# Mutating a minibinder against a DUF4194 protein

The surface this binder covered was mostly helical, with nonpolar side chains flanked by glutamates, lysines and arginines, and a patch of strands and loops alongside. It belonged to a DUF4194 domain-containing protein from Campylobacterota. Every structure and binding outcome described here was computed, not measured.

Target sequence: MESVVFEVLSRGVIVSTNSRRFFEIAQWLSDRENFTSLSQLLNRLGLYLIGENGYFYLSKELKGGEEEKFFTSHKNVILAIAQLKRVFVHLEQGHRIKKSEFIRRFDAKRDEKILKALFDTSDLLEITDKLFSLLEKNFVVEPLEGRDEYLVLNSIGYYLDIVEAIADEIGEEELEKEEEEELWEPSKGDTSPEMEESRERERKNLPKNRKDK

The binder had 69 residues, forming three helices with a tail at each end.

Starting sequence: MKIFRRYKKLSEEEKKELEKITKEFIEIYGPDIGILLVIFIFLGKEEFKKEFRKLFKKKDKKIRPPLPR

The predicted pose of the binder on its target:
């Protein structure tokens, strides 16, 4: 079982505990002894076994050539989630959503700018197929029998947490710049934009993590 | 809503227009996704990429990326 689990995780799969496809692997990883044993082994190889709110995956330090792939895939998934949130207000883990409902309710005119960024098509059926395929390939949704209904997997939380973390960081940087401007006396004759870009020195001792709402 | 102060190349009029657009996007997509979409669509892919890169380059990162596929 351990070798099968490692093989799946090593392919970059995000294993959700509500997945039917990966049910046995998720159950094996949910055992505390199994998780700890595999994690300790993999740490020696520079791999990090991540167990979050109902999902598991392997991580490592990114190499230079790998960053662009991660950016592109995450960007596309986030944009796809945004399109689905136009129809499914509560696009949350454990919920079931239907392609037929998306087709009925989706207004492509409202979302024209985002659709141009994601796809080179205005065909609603083609857009729908591409959105659900992209999310399935990235382990965010899983088809149920009949292929109209999809289960929202727990791993959607990984992407939503990324979005929240970036938005929180932007807010923290703006508060820090506001404080600097209040304390900084205006210089007569030489207000340099480079001084306002000294945010690289920004303090990391304000690591306000995501906290319970 | 003063999330565009850090973009010094933008005029005050441009910043005000983006803040108006951001309020509209927040109503549609929620505060987190709404803000990121404004950056992607109106400030460009490279500005969005910088924010993504900052998140994954932090020494004490909270979120680690999965293995590439």
């Amino acid at each position: 079982m351990e070798s099968v689990v490692f093989e799946v995780l090593s392919r970059g799969v995000i294993v959700s505990t509500n997945s039917r496809r990966f049910f046995e692997i998720a159950q094996w990883l949910s055992d505390r002894e199994n998780f700890t044993s595999l994690s300790q082994l993999l740490n020696r190889l520079g791999l990090y076994l991540i167990g979050e709110n109902g999902y598991f995956y392997l991580s490592k330090e990114l190499k230079g050539g790998e960053e662009e792939k991660f950016f592109t895939s995450h960007k596309n998934v986030i944009l796809a989630i945004a399109q689905l949130k136009r129809v499914f207000v509560h696009l949350e883990q454990g919920h079931r959503i239907k392609k037929s409902e998306f087709i009925r309710r989706f207004d492509a005119k409202r979302d024209e700018k985002i659709l141009k960024a994601l796809f080179d098509t205005s065909d609603l059926l083609e857009i729908t197929d591409k959105l659900f395929s992209l999310l399935e390939k990235n382990f965010v949704v899983e088809p149920l029998e009949g292929r109209d209904e999809y289960l929202v997997l727990n791993s959607i939380g990984y992407y939503l947490d990324i979005v929240e973390a970036i938005a929180d960081e932007i807010g923290e940087e703006e508060l820090e710049k506001e404080e600097e401007e209040e304390l900084w006396e205006p210089s007569k004759g030489d207000t340099s934009p480079e001084m306002e870009e000294s945010r690289e020195r920004e303090r990391k001792n304000l690591p306000k993590n995501r906290k319970d709402k | 809503m003063k999330i565009f102060r850090r973009y010094k190349k933008l005029s005050e009029e441009e910043k005000k227009e983006l803040e108006k657009i951001t309020k509209e996007f927040i109503e549609i997509y929620g505060p987190d996704i709404g803000i990121l979409l404004v950056i992607f669509i109106f400030l460009g892919k490279e500005e969005f990429k910088k924010e993504f890169r900052k998140l994954f380059k932090k020494k004490d990162k909270k979120i680690r990326p999965p293995l590439p596929r």

In each trial, a script mutated the parent sequence, meaning the best design up to that point.

## Trial 1: F56K + P65L

F56K + P65L gave a far poorer predicted binder. In the parent sequence, F56 in helix 3 lay against target I162, while P65 in the C-terminal tail met target L62 and F70. Disturbing these nonpolar contacts may have been costly, but the mutant could not be placed reliably on the target.

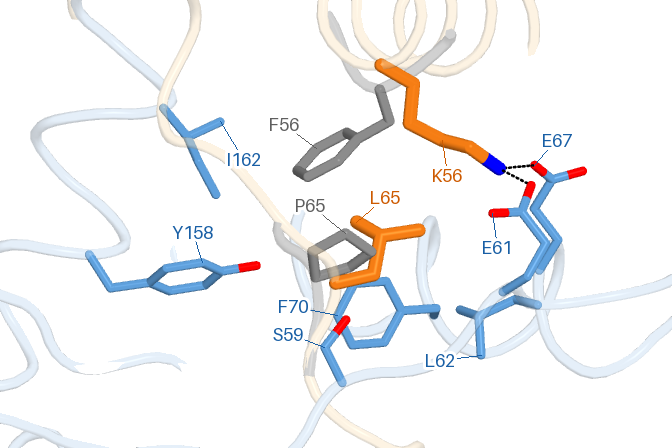
P65L and F56K near target L62, F70 and I162, with old side chains gray, new ones orange and target residues blue. Only one of the repeated predictions is pictured each time, with dashes for its possible hydrogen bonds; the text goes by what most predictions agree on, which may be fewer bonds.

## Trial 2: K2I + R5E + D32G

The prediction was about level after K2I + R5E + D32G, so the parent sequence stayed. The binder shifted, and its N-terminal tail lost R5's salt bridges to target E178 and E181, while I2 settled against target E174. G32 removed a negative charge near target E164 and D168, so gains and losses may have cancelled.

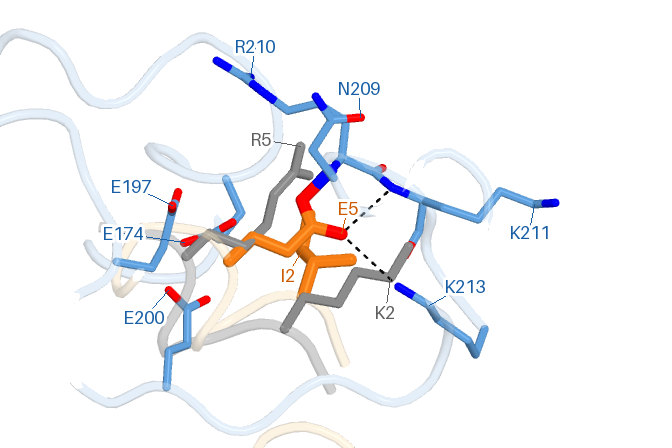
R5E and K2I, with target E174, E197 and E200.

## Trial 3: I3L + K45E

With I3L + K45E, the modelled interface improved, and both mutations were carried forward. Position 45 in helix 3 still touched target F71, but its reversed charge allowed a salt bridge to target K75. L3 only grazed target I170, where isoleucine had rested, making the new charge pair the likelier explanation.

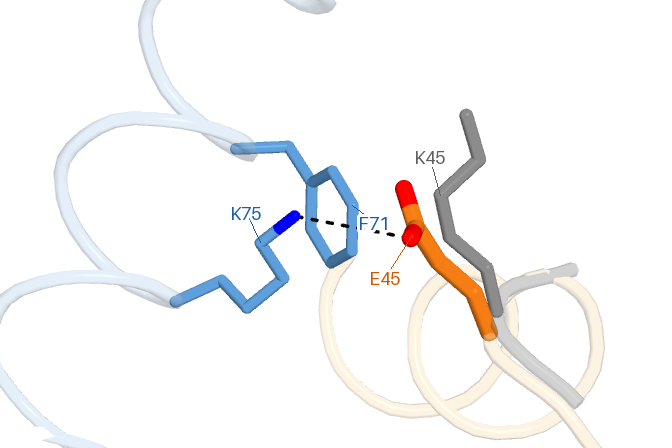
K45E beside target F71 and K75.

## Trial 4: K2R + L3I

K2R + L3I left the prediction essentially unchanged and was not kept. Arginine, like lysine, merely brushed target E174, and I3 regained its contact with target I170. Undoing L3 at no apparent cost suggested that E45 accounted for the previous gain.

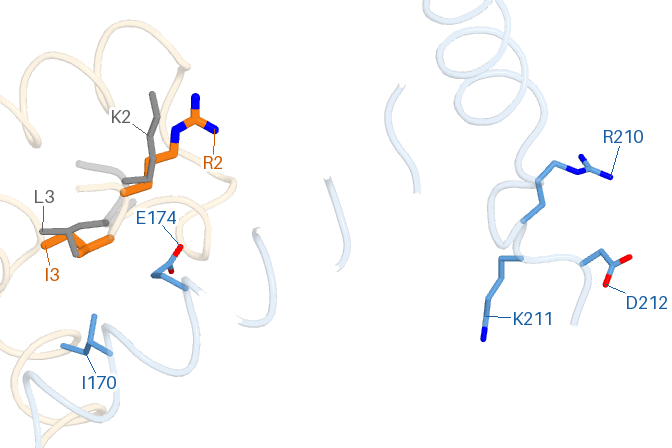
K2R and L3I, with target I170 and E174.

## Trial 5: D32Q + K49S + K62Y

D32Q + K49S + K62Y came out far behind in the prediction. Serine at 49 gave up a salt bridge to target E68 and contact with target F71, which binder E45 and F48 also lost. Q32 shed an unfavorable charge without rescuing the design, and position 62 had no stable partner before or after.

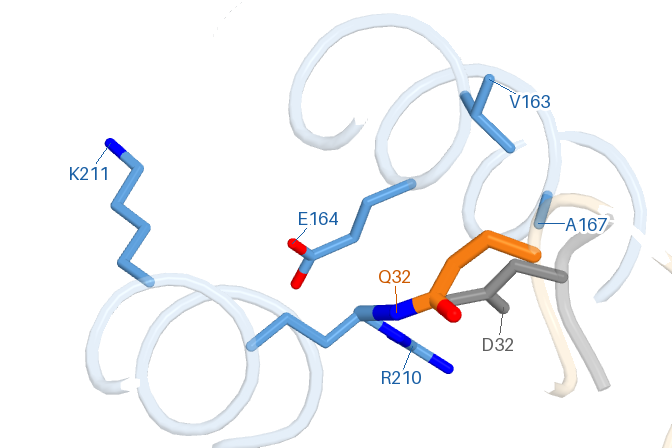
D32Q near target V163, E164 and A167.

## Trial 6: P66A + L67I

P66A + L67I produced a better predicted binder, which became the parent sequence. A66 lost proline's contacts with target F70 and H74 but gained a backbone hydrogen bond to target Y158. I67 preserved the backbone pairing with target strand residue L58, and binder P68 gained contact with target K69 and F70. Removing a rigid proline may have helped the tail settle, though neither mutation was tested alone.

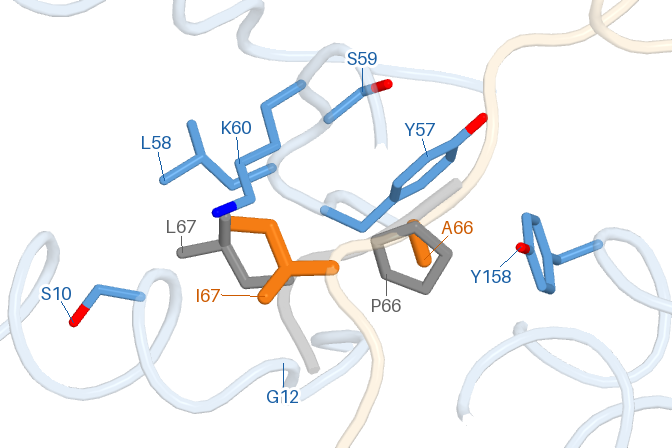
L67I and P66A, with target Y57, L58 and Y158.

## Trial 7: K9G + I33W + L36V

K9G + I33W + L36V came out ahead in the prediction, and all three were carried forward. In helix 2, I33 had touched target K85 and V163; tryptophan's broad ring also reached target I78, I81, A82 and L160. V36 kept leucine's partners, and position 9 stayed off the interface. Better filling of a hydrophobic patch by W33 was a plausible cause, although it was not isolated.

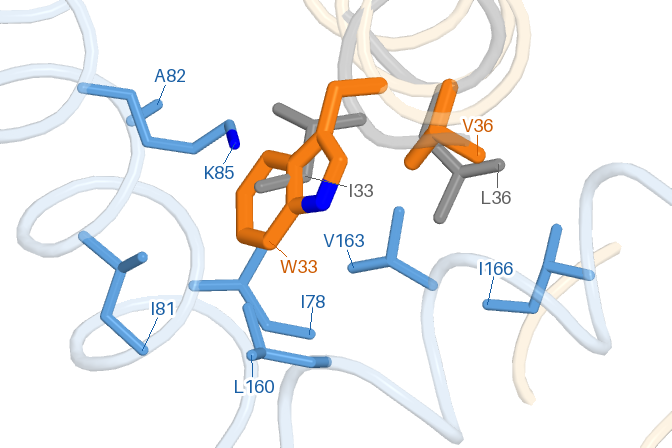
I33W and L36V among target I78, I81, L160, V163 and I166.

## Trial 8: R5H + E45I

The modelled interface deteriorated with R5H + E45I. Histidine lost R5's salt bridge to target E181 and found no lasting partner, while isoleucine could not replace E45's bridge to target K75. Either lost charge pair could have mattered, but the earlier tolerance of R5E pointed toward position 45.

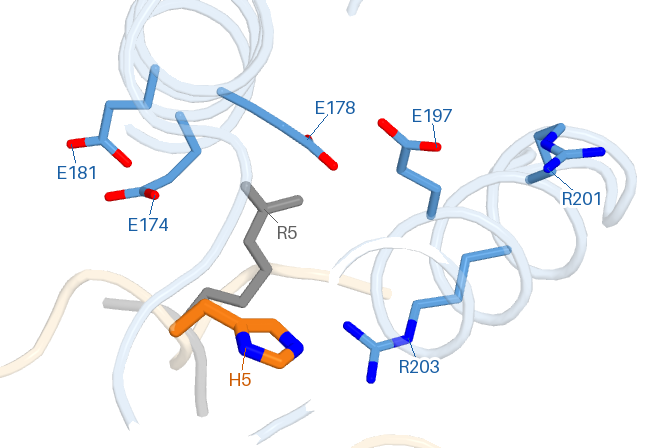
R5H, with target E174, E178 and E181.

## Trial 9: I63K + R69L

I63K + R69L made the design less likely to bind, by the model. I63 had nestled against target Y158, D161 and I162, whereas lysine made no consistent contact. The tail slid, with L69 taking over the pairing to target L58 from binder I67. Losing a nonpolar anchor while adding one farther along may have encouraged the slip.

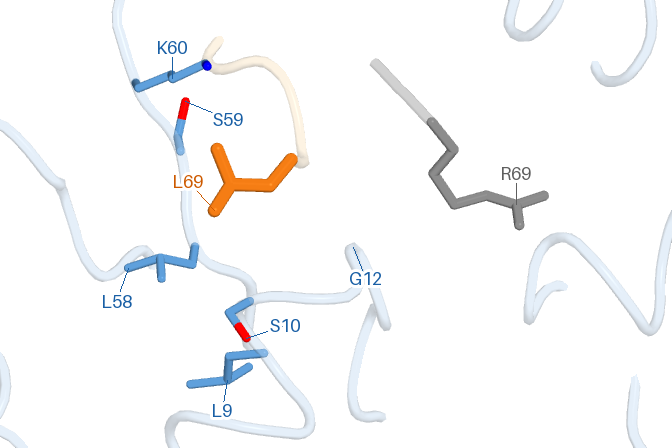
R69L near target S10, L58 and K60, with the old binder laid onto the new pose.

## Trial 10: K2M + K49V

K2M + K49V was a poorer predicted binder than the parent sequence. Valine still touched target F71 but could not form K49's salt bridge to target E68. Position 2 remained peripheral, so the missing bridge seemed the likelier cause.

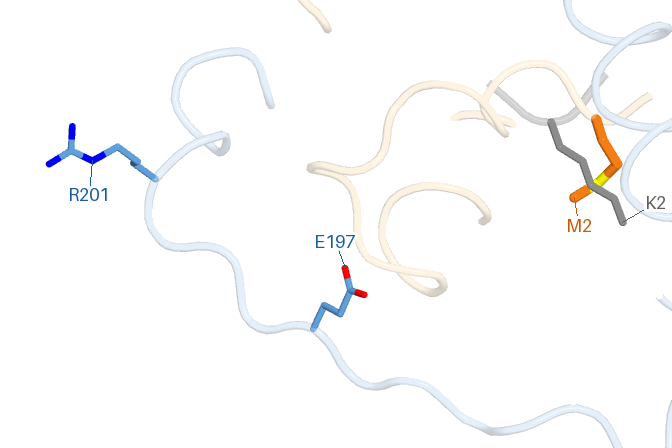
K2M, with target E197 and R201.

## Trial 11: L37Y + R69K

L37Y + R69K fell behind in the prediction. Tyrosine kept L37's contact with target A82 and added hydrogen bonds to target Q83 and D111. At the binder's tip, lysine lost arginine's contacts with target G12 and K69. That loss, or crowding by the bulkier tyrosine, may have outweighed the new bonds.

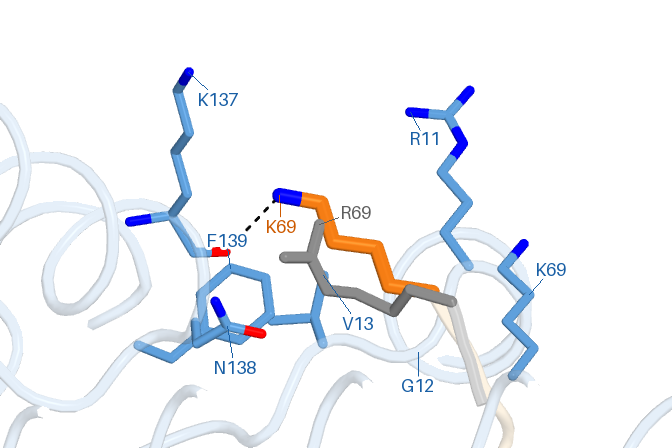
R69K near target G12, K137 and F139.

## Trial 12: W33E + A66V

After W33E + A66V, the modelled interface deteriorated. Glutamate formed a salt bridge with target K85 but abandoned target I78, I81, A82 and L160. V66 retained alanine's contacts, suggesting that the main cost was trading tryptophan's nonpolar coverage for a charge pair.

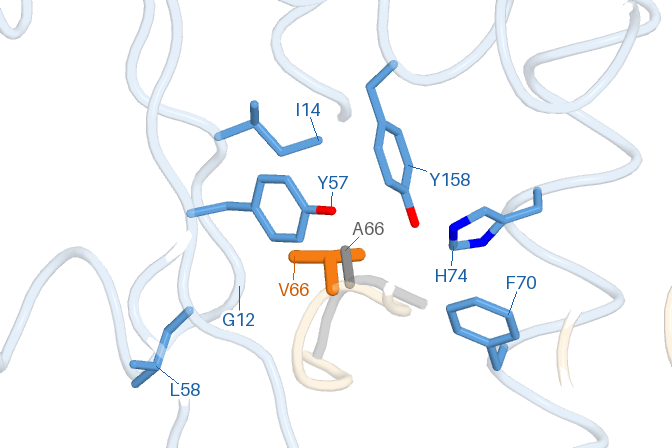
A66V beside target G12, Y57 and Y158.

## Trial 13: I41L + F52L + K54R

By the model, I41L + F52L + K54R was less likely to bind. F52 had spanned target F70, F71, H74, I162 and I166, of which leucine reached only F71 and I166, probably leaving the space underfilled. L41 also lost a backbone hydrogen bond to target K113, and R54 lost a marginal contact with target E173.

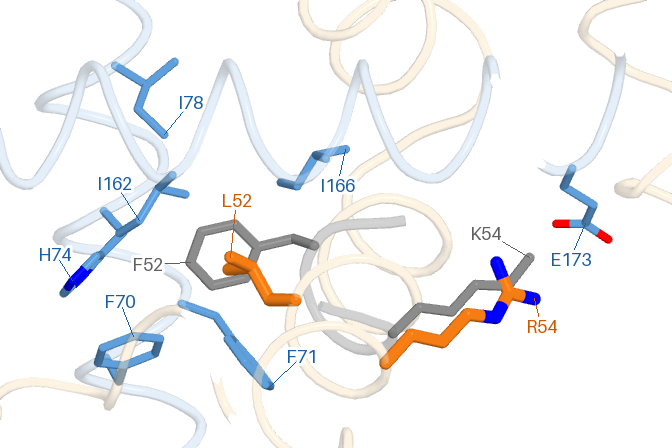
F52L and K54R, with target F70, F71, I166 and E173.

## Trial 14: K16E + D32E + F52L

K16E + D32E + F52L yielded a much poorer predicted binder. L52 again lost target F70, H74 and I162, while position 16 stayed off the interface. E32 held a longer acidic side chain near target E164 and D168, but its partners were unchanged, so the contacts did not explain the size of the drop.

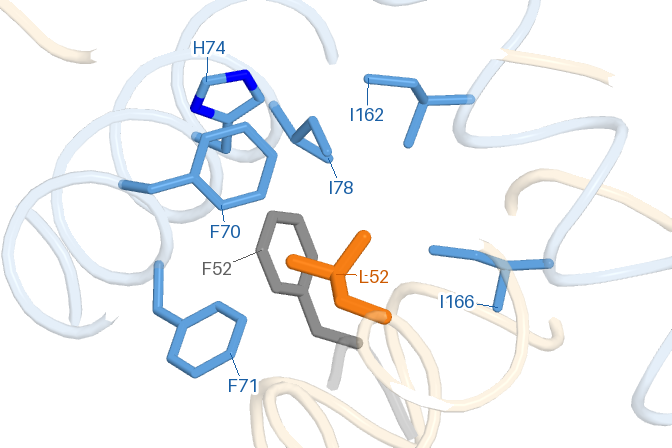
F52L among target F70, F71, H74, I162 and I166.

## Trial 15: I41Q + E45I

The modelled interface deteriorated sharply with I41Q + E45I. Glutamine still met target I114 but lost I41's hold on target K113, and I45 again lacked the bridge to target K75. Weakening two nearby attachment points may have compounded the damage.

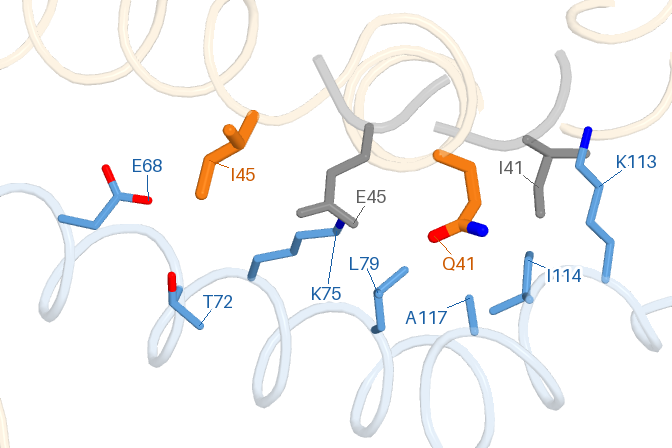
I41Q and E45I near target K75, K113 and I114.

## Trial 16: D32E + I41L + F52L

D32E + I41L + F52L came out far behind in the prediction. L41 let go of target K113, and L52 again covered less than phenylalanine. Trial 13 shared both mutations and suffered less, which cast suspicion on E32, still beside target E164 and D168. Since neutral Q32 had also accompanied a large drop and G32 had not, length may have mattered more than charge.

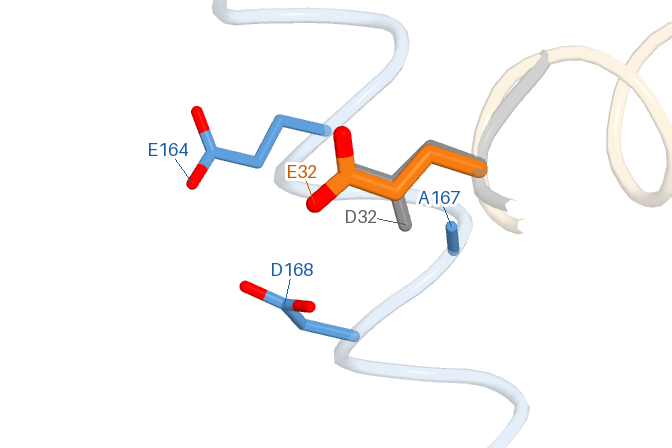
D32E beside target E164, A167 and D168.

## Trial 17: M1E + Y29S + L55E

M1E + Y29S + L55E was much less likely to bind, by the model. In helix 1, serine lost Y29's contact with target A82 and its hydrogen bonds to target R86 and D111. E55 lost leucine's contact with target I162 and brought a negative charge near target E169. E1 left target E174 and the binder shifted, so several causes were plausible.

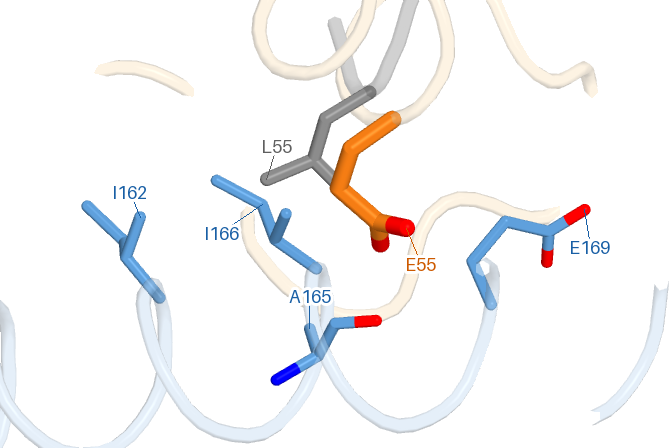
L55E near target I162, A165, I166 and E169.

## Trial 18: Y29E + I35R + R53I

Y29E + I35R + R53I gave a poorer predicted binder. E29 paired with target R86 but lost tyrosine's contacts with target A82 and D111. R35 gave up a nonpolar contact with target I170, and I53 a salt bridge to target E68. The new charge pair apparently could not cover these losses.

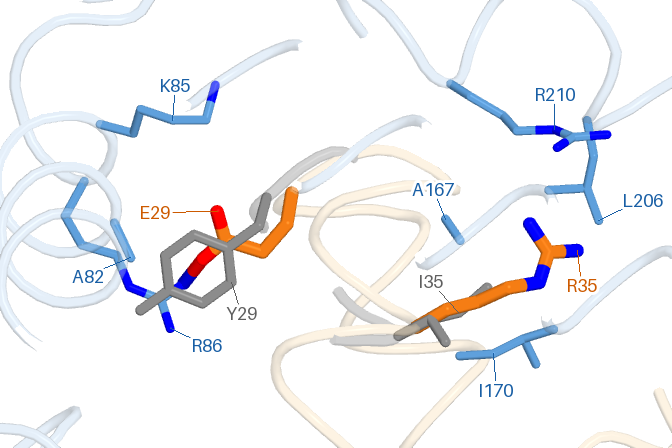
Y29E and I35R, with target A82, R86, A167 and I170.

## The resulting design: I3L + K9G + I33W + L36V + K45E + P66A + L67I

The design from trial 7 remained the best. It was a far better predicted binder than the start, with a confidently modelled interface.

Final sequence: MKLFRRYKGLSEEEKKELEKITKEFIEIYGPDWGIVLVIFIFLGEEEFKKEFRKLFKKKDKKIRPAIPR

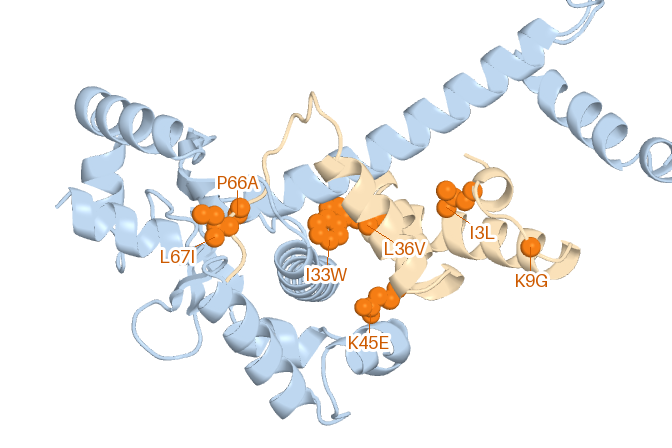
The whole final complex, with the target pale blue, the binder pale orange and side chains that differ from the start as orange spheres.

## What the predictions favored

The predictions favored a nonpolar core with large aromatic side chains: binder W33 against target I78, I81 and L160, and binder F52 between target F70 and I166. Binder F40, I41, F48, L55 and F56 extended that surface, while Y29 combined a ring with hydrogen bonds to target R86 and D111.

At the edge, they favored complementary charges, with an acid at binder 45 for target K75 and a base at binder 49 for target E68. The preferred tail had nonpolar I63, small A66, I67 paired by its backbone with target L58, and R69 at the tip.

Because mutations came in groups, these preferences were inferences. The predictions argued against shrinking the aromatics, putting charges on nonpolar anchors, breaking the salt bridges at binder 45 and 49, or lengthening binder residue 32 beside the target's acidic E164 and D168.